The site on 2-amino-4-hydroxy-6-hydroxymethyldihydropteridine diphosphokinase from Chloroflexota poses an awkward chemical problem. It consists mostly of loops, where aromatic rings sit among arginines, aspartates and exposed backbone, so a binder must cover greasy surfaces without stranding their polar neighbours. The structures and effects described here are all model predictions, untested by experiment.

The target sequence: MAESVVTYLGLGGNLADRLAALTEALALLDSTPGMRILSCSSVYETEPWGVVDQPAFLNLAAGFETTLSPSELLAVCKQVESQVGRTESYRWGPRLIDVDILLYGDAVVSSTQPDLQIPHARLAERAFALVPLAEIAPDAVVPRLGKQVLQMLSKVDGNEGIVRWGDAPFST

The starting minibinder, 69 residues long: FPNFTEEELDMADRNMERLLEIAEEFGDRVPKDLREEVEKLKNSEDRNLRAIGYYSLLNWIRDELKRER

Folding the sequences together gives this model.
């Protein structure tokens, strides 16, 4: 029998109605058996990264109580990504939402089949994940690194490209 | 279909050639079915279909860059 764990997810989208995509994704996650939302950050607008010009992202972090294993949680995240803005005609259709597992309790997971890294492999480098995460879980300790989220935020580059955009789109 | 904004549609058309150049750097790592789908969509007369091709390839490239960095 699986015990419940607190997990933190990062959500982001840069296409179409970004707030609607975030809101739909949160609702799908919260309605999933074995998932219950505990907290949701403000929405932040972040500059895109990459080698081509692209629209700005809206990002948030959310905490959930879950009885799903890390691999089951990953499957749910991928299912939510495919459901939001569903385009049944195209296997590779554009993704309107990214749903990333940032933390899963104290777990350290390193897997290639499925491809799963917990804590998220780039968490320490990504202000767009750390800023919203620090809003809802500043004192959470990131396993393996042994640092609190707030400590990691103080060291990360790229904070200047992140602006609070609006209130949390989901009531807890 | 996503409800792309006019800016998103224009951005896709403006940047498609550059994105394809970047994709060439990944060579055979680009999934064959993705490459075929993008080729079909980029030649569509429907600007929404062209944007689907563009943002699908962009999503894949972004994921590959995240995985490597």
């Amino acid at each position: 029998m699986a015990e419940s764990v607190v997990t933190y997810l990062g959500l982001g989208g840069n296409l179409a109605d970004r707030l609607a995509a975030l809101t739909e994704a949160l609702a799908l996650l919260d309605s999933t058996p074995g998932m219950r939302i505990l907290s949701c950050s403000s929405v932040y607008e972040t500059e895109p990264w990459g080698v081509v010009d692209q629209p700005a992202f809206l990002n948030l972090a959310a905490g959930f109580e879950t009885t799903l294993s890390p691999s089951e949680l990953l499957a749910v995240c991928k299912q939510v990504e495919s459901q939001v803005g569903r385009t049944e005609s195209y296997r590779w259709g554009p993704r309107l939402i990214d749903v990333d597992i940032l933390l899963y309790g104290d777990a350290v997971v390193s897997s290639t089949q499925p491809d799963l890294q917990i804590p998220h492999a780039r968490l320490a480098e990504r202000a767009f994940a750390l800023v919203p995460l620090a809003e809802i879980a500043p004192d959470a300790v990131v396993p393996r690194l042994g640092k609190q989220v707030l400590q990691m935020l103080s060291k990360v580059d790229g904070n200047e490209g992140i602006v609070r955009w609006g209130d949390a789109p989901f009531s807890t | 279909f996503p409800n792309f904004t006019e800016e998103e549609l224009d951005m896709a058309d403006r940047n498609m050639e550059r994105l394809l150049e970047i994709a060439e750097e990944f060579g055979d790592r680009v999934p064959k079915d993705l490459r075929e789908e993008v080729e079909k969509l980029k030649n569509s007369e429907d600007r929404n279909l062209r944007a689907i091709g563009y943002y699908s390839l962009l999503n894949w490239i972004r994921d590959e860059l995240k995985r490597e960095r």

The binder's first helix lies against target L15 and the V51–P55 loop. Its second meets target Y90–W92, and its third runs from that loop toward target R95, D98 and W49. Each design is made from the best design so far and compared with it.

## Design 1: Helices 1 and 3

With M11Q + Y55T + D63E, the modelled interface deteriorates sharply. Originally, binder M11 rests on target D53–P55, binder Y55 covers target L15, and binder D63 pairs with target R95. The mutant cannot be placed reliably, so no single mutation can be blamed.

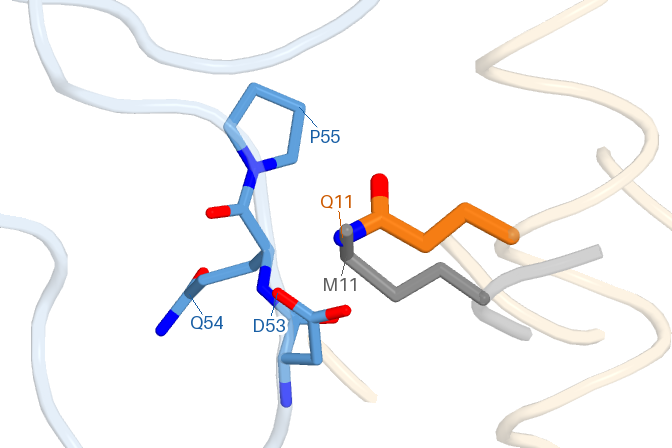
M11Q beside target D53, Q54 and P55, with the old side chain gray, the new one orange and target residues blue. Only one of the repeated predictions is pictured each time, with dashes for its possible hydrogen bonds; some don't hold up in repeat predictions, and the text doesn't count them.

## Design 2: The N-terminus and helix 2

P2K + E37Y is predicted to weaken binding. Lysine gives up the proline's packing against target T87 and L96, although binder F1 takes over at L96. The tyrosine keeps target Y90 and adds W92, but binder L41 and I52 lose Y90, suggesting that the new ring disturbs existing packing.

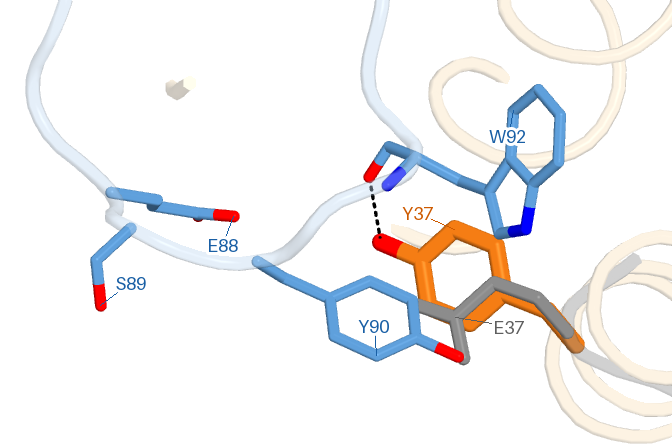
E37Y with target E88, S89, Y90 and W92.

## Design 3: Both ends of the chain

P2K + L65E + K66R leaves predicted binding about the same. The proline's contacts disappear again, and glutamate abandons the leucine's contact with target W49. Binder R66, replacing a scarcely engaged lysine, forms a salt bridge with target D100 but approaches the positive R95 and R126. Gains and losses may cancel.

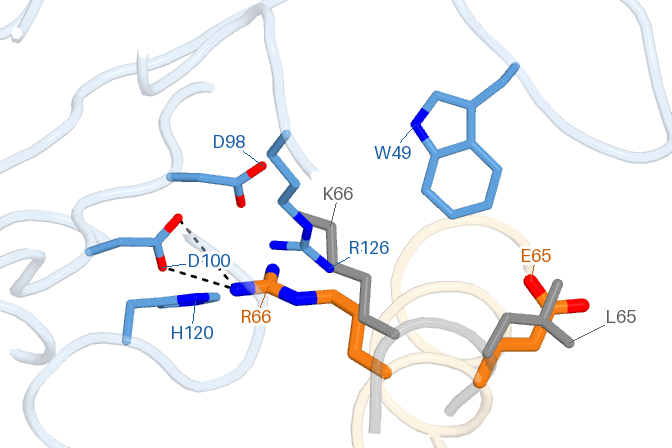
K66R and L65E among target W49, D98, D100, H120 and R126.

## Design 4: The middle of helix 3

With S56G, the modelled interface improves. Serine lies against target W92 and G93 and hydrogen-bonds to the W92 backbone, whereas glycine only grazes this loop. Meanwhile, binder E37 gains packing on target W92 and hydrogen bonds to the backbone of R91 and W92. Glycine usually costs helix stability, but here the extra room may let the loop settle better. S56G is carried forward.

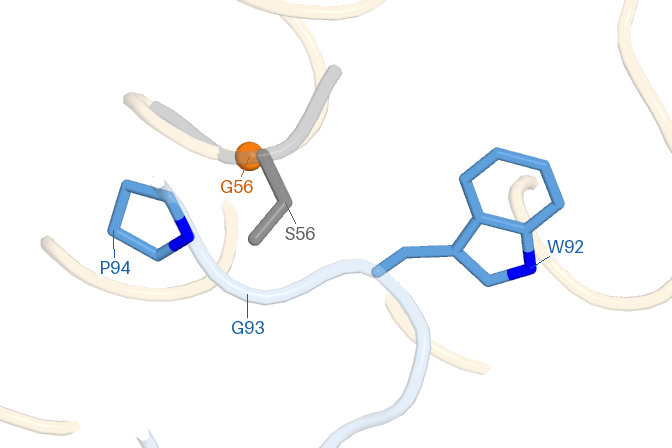
S56G facing target W92, G93 and P94.

## Design 5: An amide and an isomer

E37Q + L65I makes the modelled interface deteriorate. Glutamine keeps the packing on target Y90 and W92 but loses the hydrogen bond to the R91 backbone. Isoleucine, like leucine, touches target W49, and binder N59 shifts its hydrogen bond from the backbone of target R95 to the side chain. These modest changes do not identify a cause.

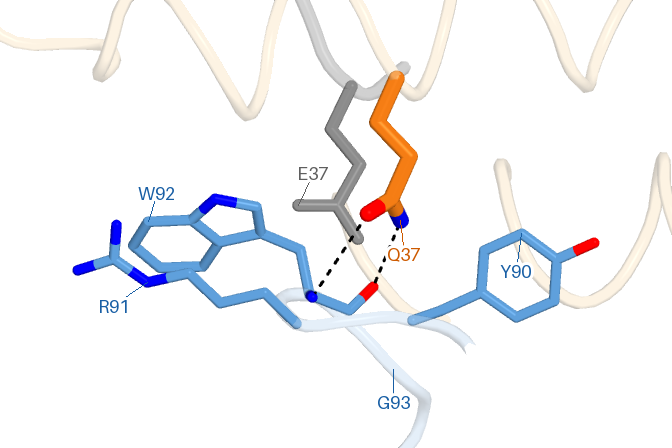
E37Q alongside target Y90, R91, W92 and G93.

## Design 6: Adjacent turns of helix 3

I52F + G56S is predicted to weaken binding. Phenylalanine adds target T87 and G93 to the isoleucine's Y90 and P94, and the restored serine presses on G93. However, binder E37 loses its hydrogen bonds to the target backbone, and binder L49 leaves target Y90. Given design 4, serine is the likelier liability.

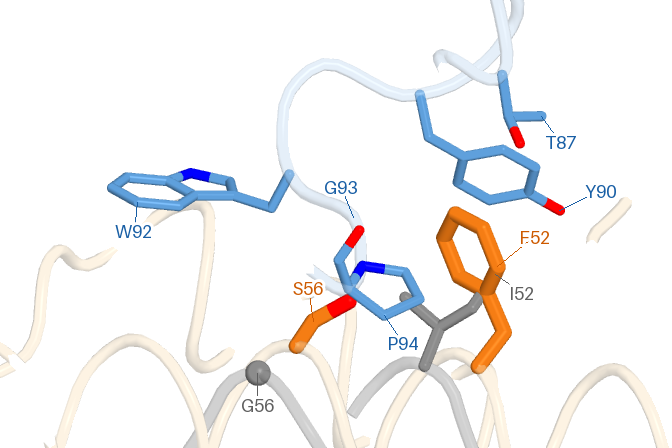
I52F and G56S against target T87, Y90, W92, G93 and P94.

## Design 7: Around target L15

After E8R + Y55I, the modelled interface deteriorates severely. Both original residues pack against target L15 and P55; the glutamate also hydrogen-bonds to the backbone of target A16, and the tyrosine reaches P94. No dependable binding mode emerges for the mutant. As in design 1, binder Y55 is replaced, which suggests an anchoring role without proving it.

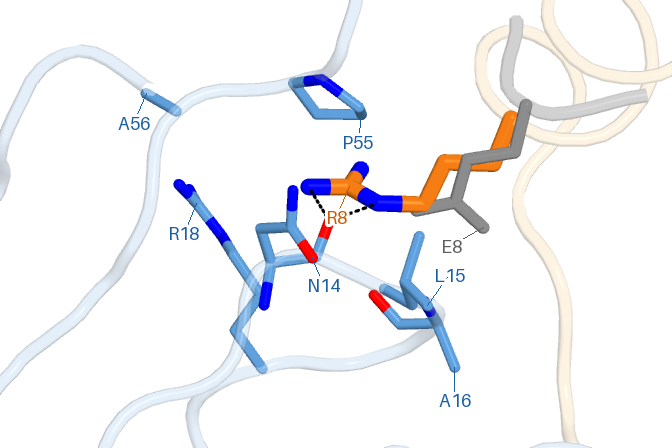
E8R near target N14, L15, A16 and P55.

## Design 8: A pair of phenylalanines

Predicted binding is essentially unchanged by E37F + L65F. Binder F37 still contacts target Y90 and W92 but cannot make the glutamate's hydrogen bonds, while binder F65 keeps target W49 and adds V51. The salt bridge from binder R14 to target D53 also goes. Extra nonpolar contact may offset the polar losses.

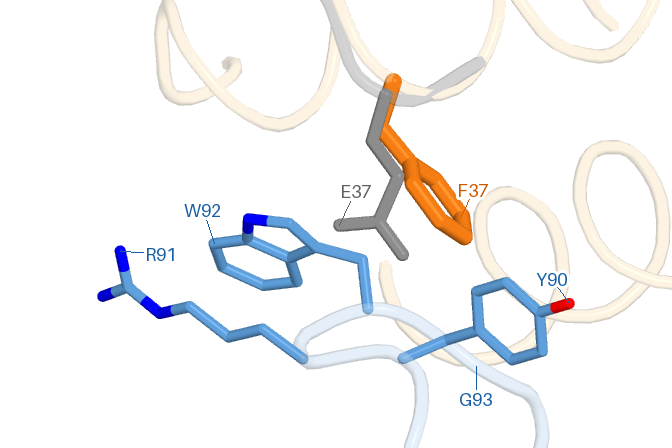
E37F beside target Y90, R91, W92 and G93.

## Design 9: A longer amide

N59Q makes no appreciable difference to the modelled interface. Like asparagine, glutamine lies against target P94 and R95 and hydrogen-bonds to the R95 backbone, so either length seems to fit. The S56G design remains the best so far.

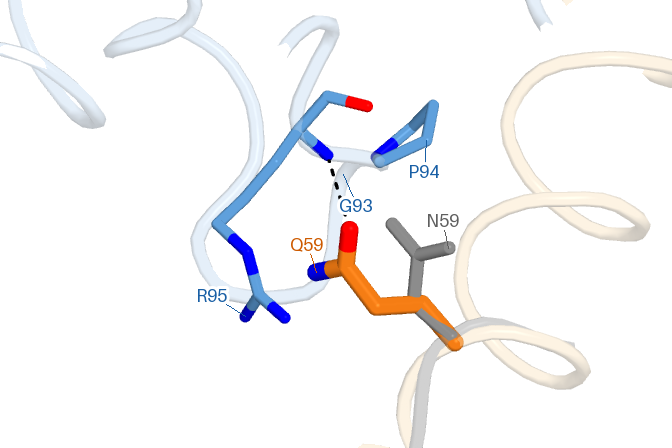
N59Q with target G93, P94 and R95.

## Design 10: A ring on helix 1

M11F is predicted to weaken binding. Methionine contacts target Q54 and P55, whereas phenylalanine contacts D53 and Q54. Along the helix, binder E8, R14 and R18 lose their interactions with target P55, D53 and V52, respectively. A rigid ring probably fits this loop less comfortably than a flexible chain.

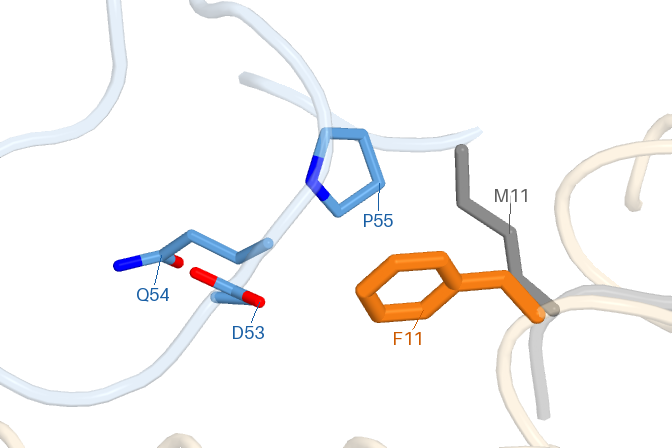
M11F against target D53, Q54 and P55.

## Design 11: Polar side chains

With N15S + K32E + N59Q, the modelled interface improves. Binder position 15 only brushes target D53 before and after, position 32 stays out of steady contact, and Q59 rests on target R95 without the asparagine's backbone hydrogen bond. Elsewhere, binder M11 gains packing on target D53, binder Y54 bonds to that residue's backbone, and binder I61 reaches target W49.

N59Q alone was neutral, so the benefit presumably involves the other mutations, though their own contacts do not explain it. All three are carried forward.

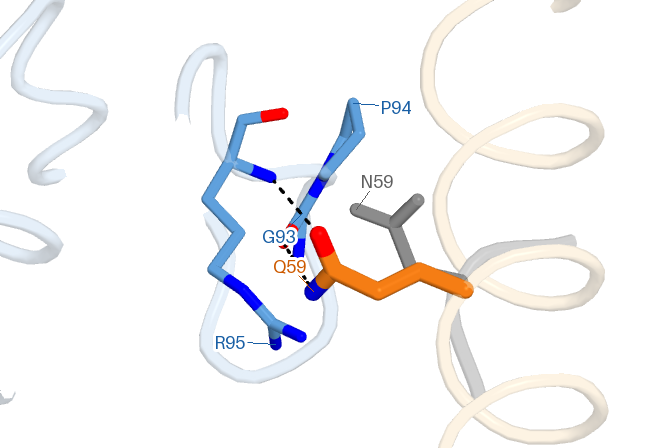
N59Q next to target G93, P94 and R95.

## Design 12: Positions 4 and 62

The modelled interface holds level with F4Q + R62K. Binder position 4 loses only a glancing contact with target L15. Lysine preserves the arginine's hydrogen bond to target Q54 and adds packing on W49, which may make it an adequate substitute here. Neither mutation is kept.

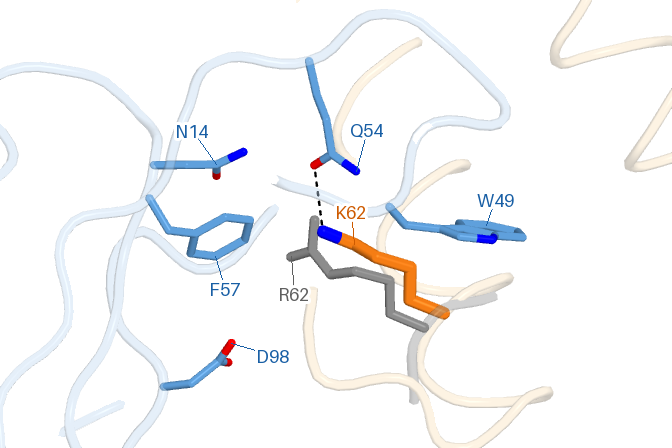
R62K among target N14, W49, Q54, F57 and D98.

## Design 13: Positions 1 and 52

F1L + I52F is predicted to strengthen binding. Leucine largely vacates the place of binder F1 on target T87 and P94. Binder F52 covers both, along with target Y90 and G93, where isoleucine touched only Y90. Binder R62 also gains a salt bridge to target D98.

A ring held on a helix may fill this surface better than one on a loose terminus. Unlike design 6, this design retains G56, although F1L could also contribute. Both mutations are carried forward.

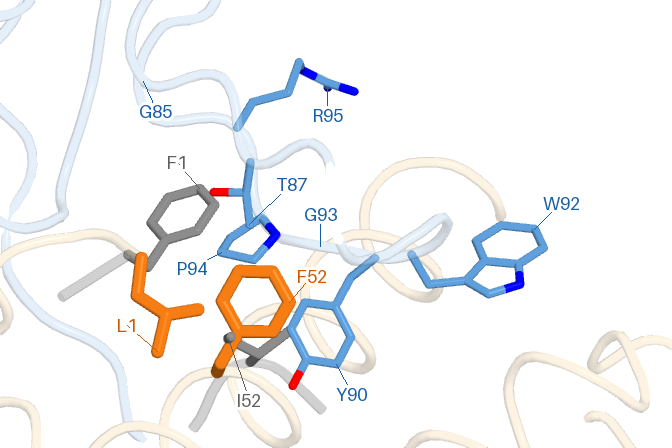
I52F and F1L with target T87, Y90, G93 and P94.

## Design 14: Helix 1 and the C-terminus

The modelled interface deteriorates with R14D + S15R + R69F. The salt bridge to target D53 passes from binder position 14 to 15, replacing the serine's hydrogen bond, and binder M11 and Y54 lose their contacts with that aspartate. Binder F69 trades an uneasy approach to target R122 for packing on W49 and F57. That exchange looks favorable, so the cost may lie around target D53.

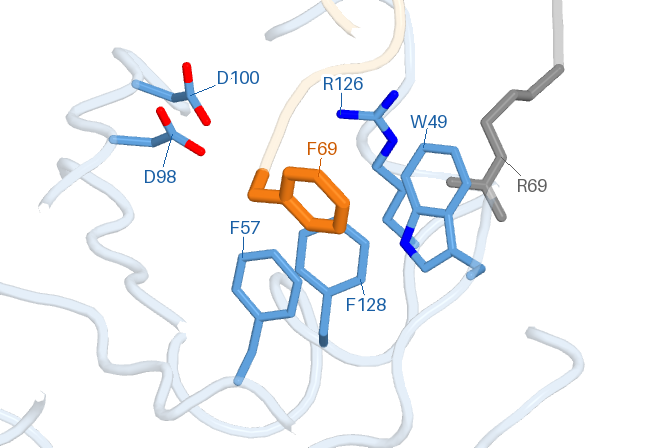
R69F near target W49, F57, D98 and R126, with the old binder laid onto the new pose.

## Design 15: Positions 19 and 62

L19R + R62K is expected to weaken binding. Binder R19 swaps the leucine's packing on target V52 for a salt bridge to D53, while binder R14 and S15 lose their bonds to that aspartate. Lysine reaches target V51 and Q54 but gives up the arginine's packing on W49 and F57 and its salt bridge to D98. Arginine had less to lose in design 12, though either mutation could be responsible here.

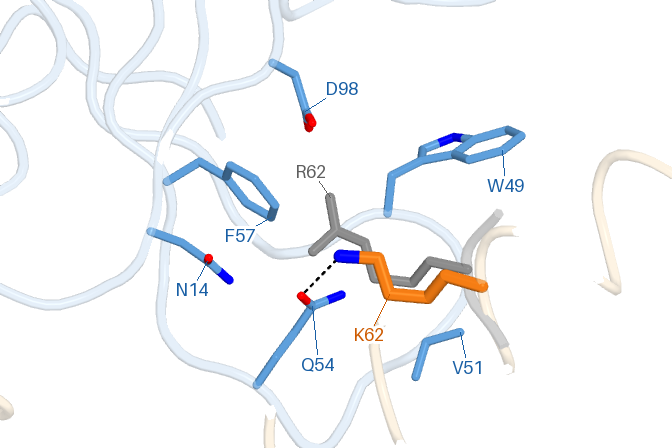
R62K with target W49, V51, Q54, F57 and D98.

## What this target wants

Design 13 is the best overall, with a modelled interface greatly improved over the start. It carries F1L + N15S + K32E + I52F + S56G + N59Q.

Its sequence: LPNFTEEELDMADRSMERLLEIAEEFGDRVPEDLREEVEKLKNSEDRNLRAFGYYGLLQWIRDELKRER

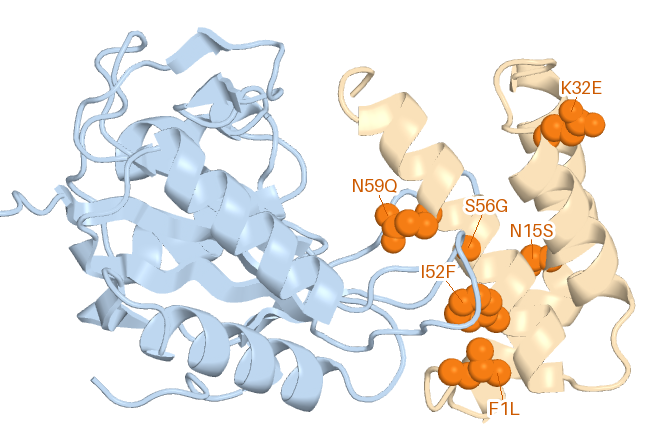
The final complex, with the target pale blue, the binder pale orange and side chains that differ from the start as orange spheres.

The predictions favor a binder that makes room for the target's Y90–P94 loop and surrounds its rings. Glycine at binder position 56 is the clearest preference, and phenylalanine at 52 does well alongside it and L1. Binder L34, E37, L41, L49 and W60 complete the cover. Across the site, they favor flexible methionine at binder position 11 and keeping E8 and Y55 against target L15 and P55, although those two were never changed alone.

In the final model, binder R14 and S15 engage target D53, binder R62 pairs with target D98, and binder D63 with target R95. Either amide serves at binder position 59, and nonpolar residues at 19, 61 and 65 cover target V52 and W49. The predictions argue against serine at binder position 56, phenylalanine at 11 and, less certainly, rearranging the charges around target D53, where new salt bridges came with the loss of neighbouring contacts.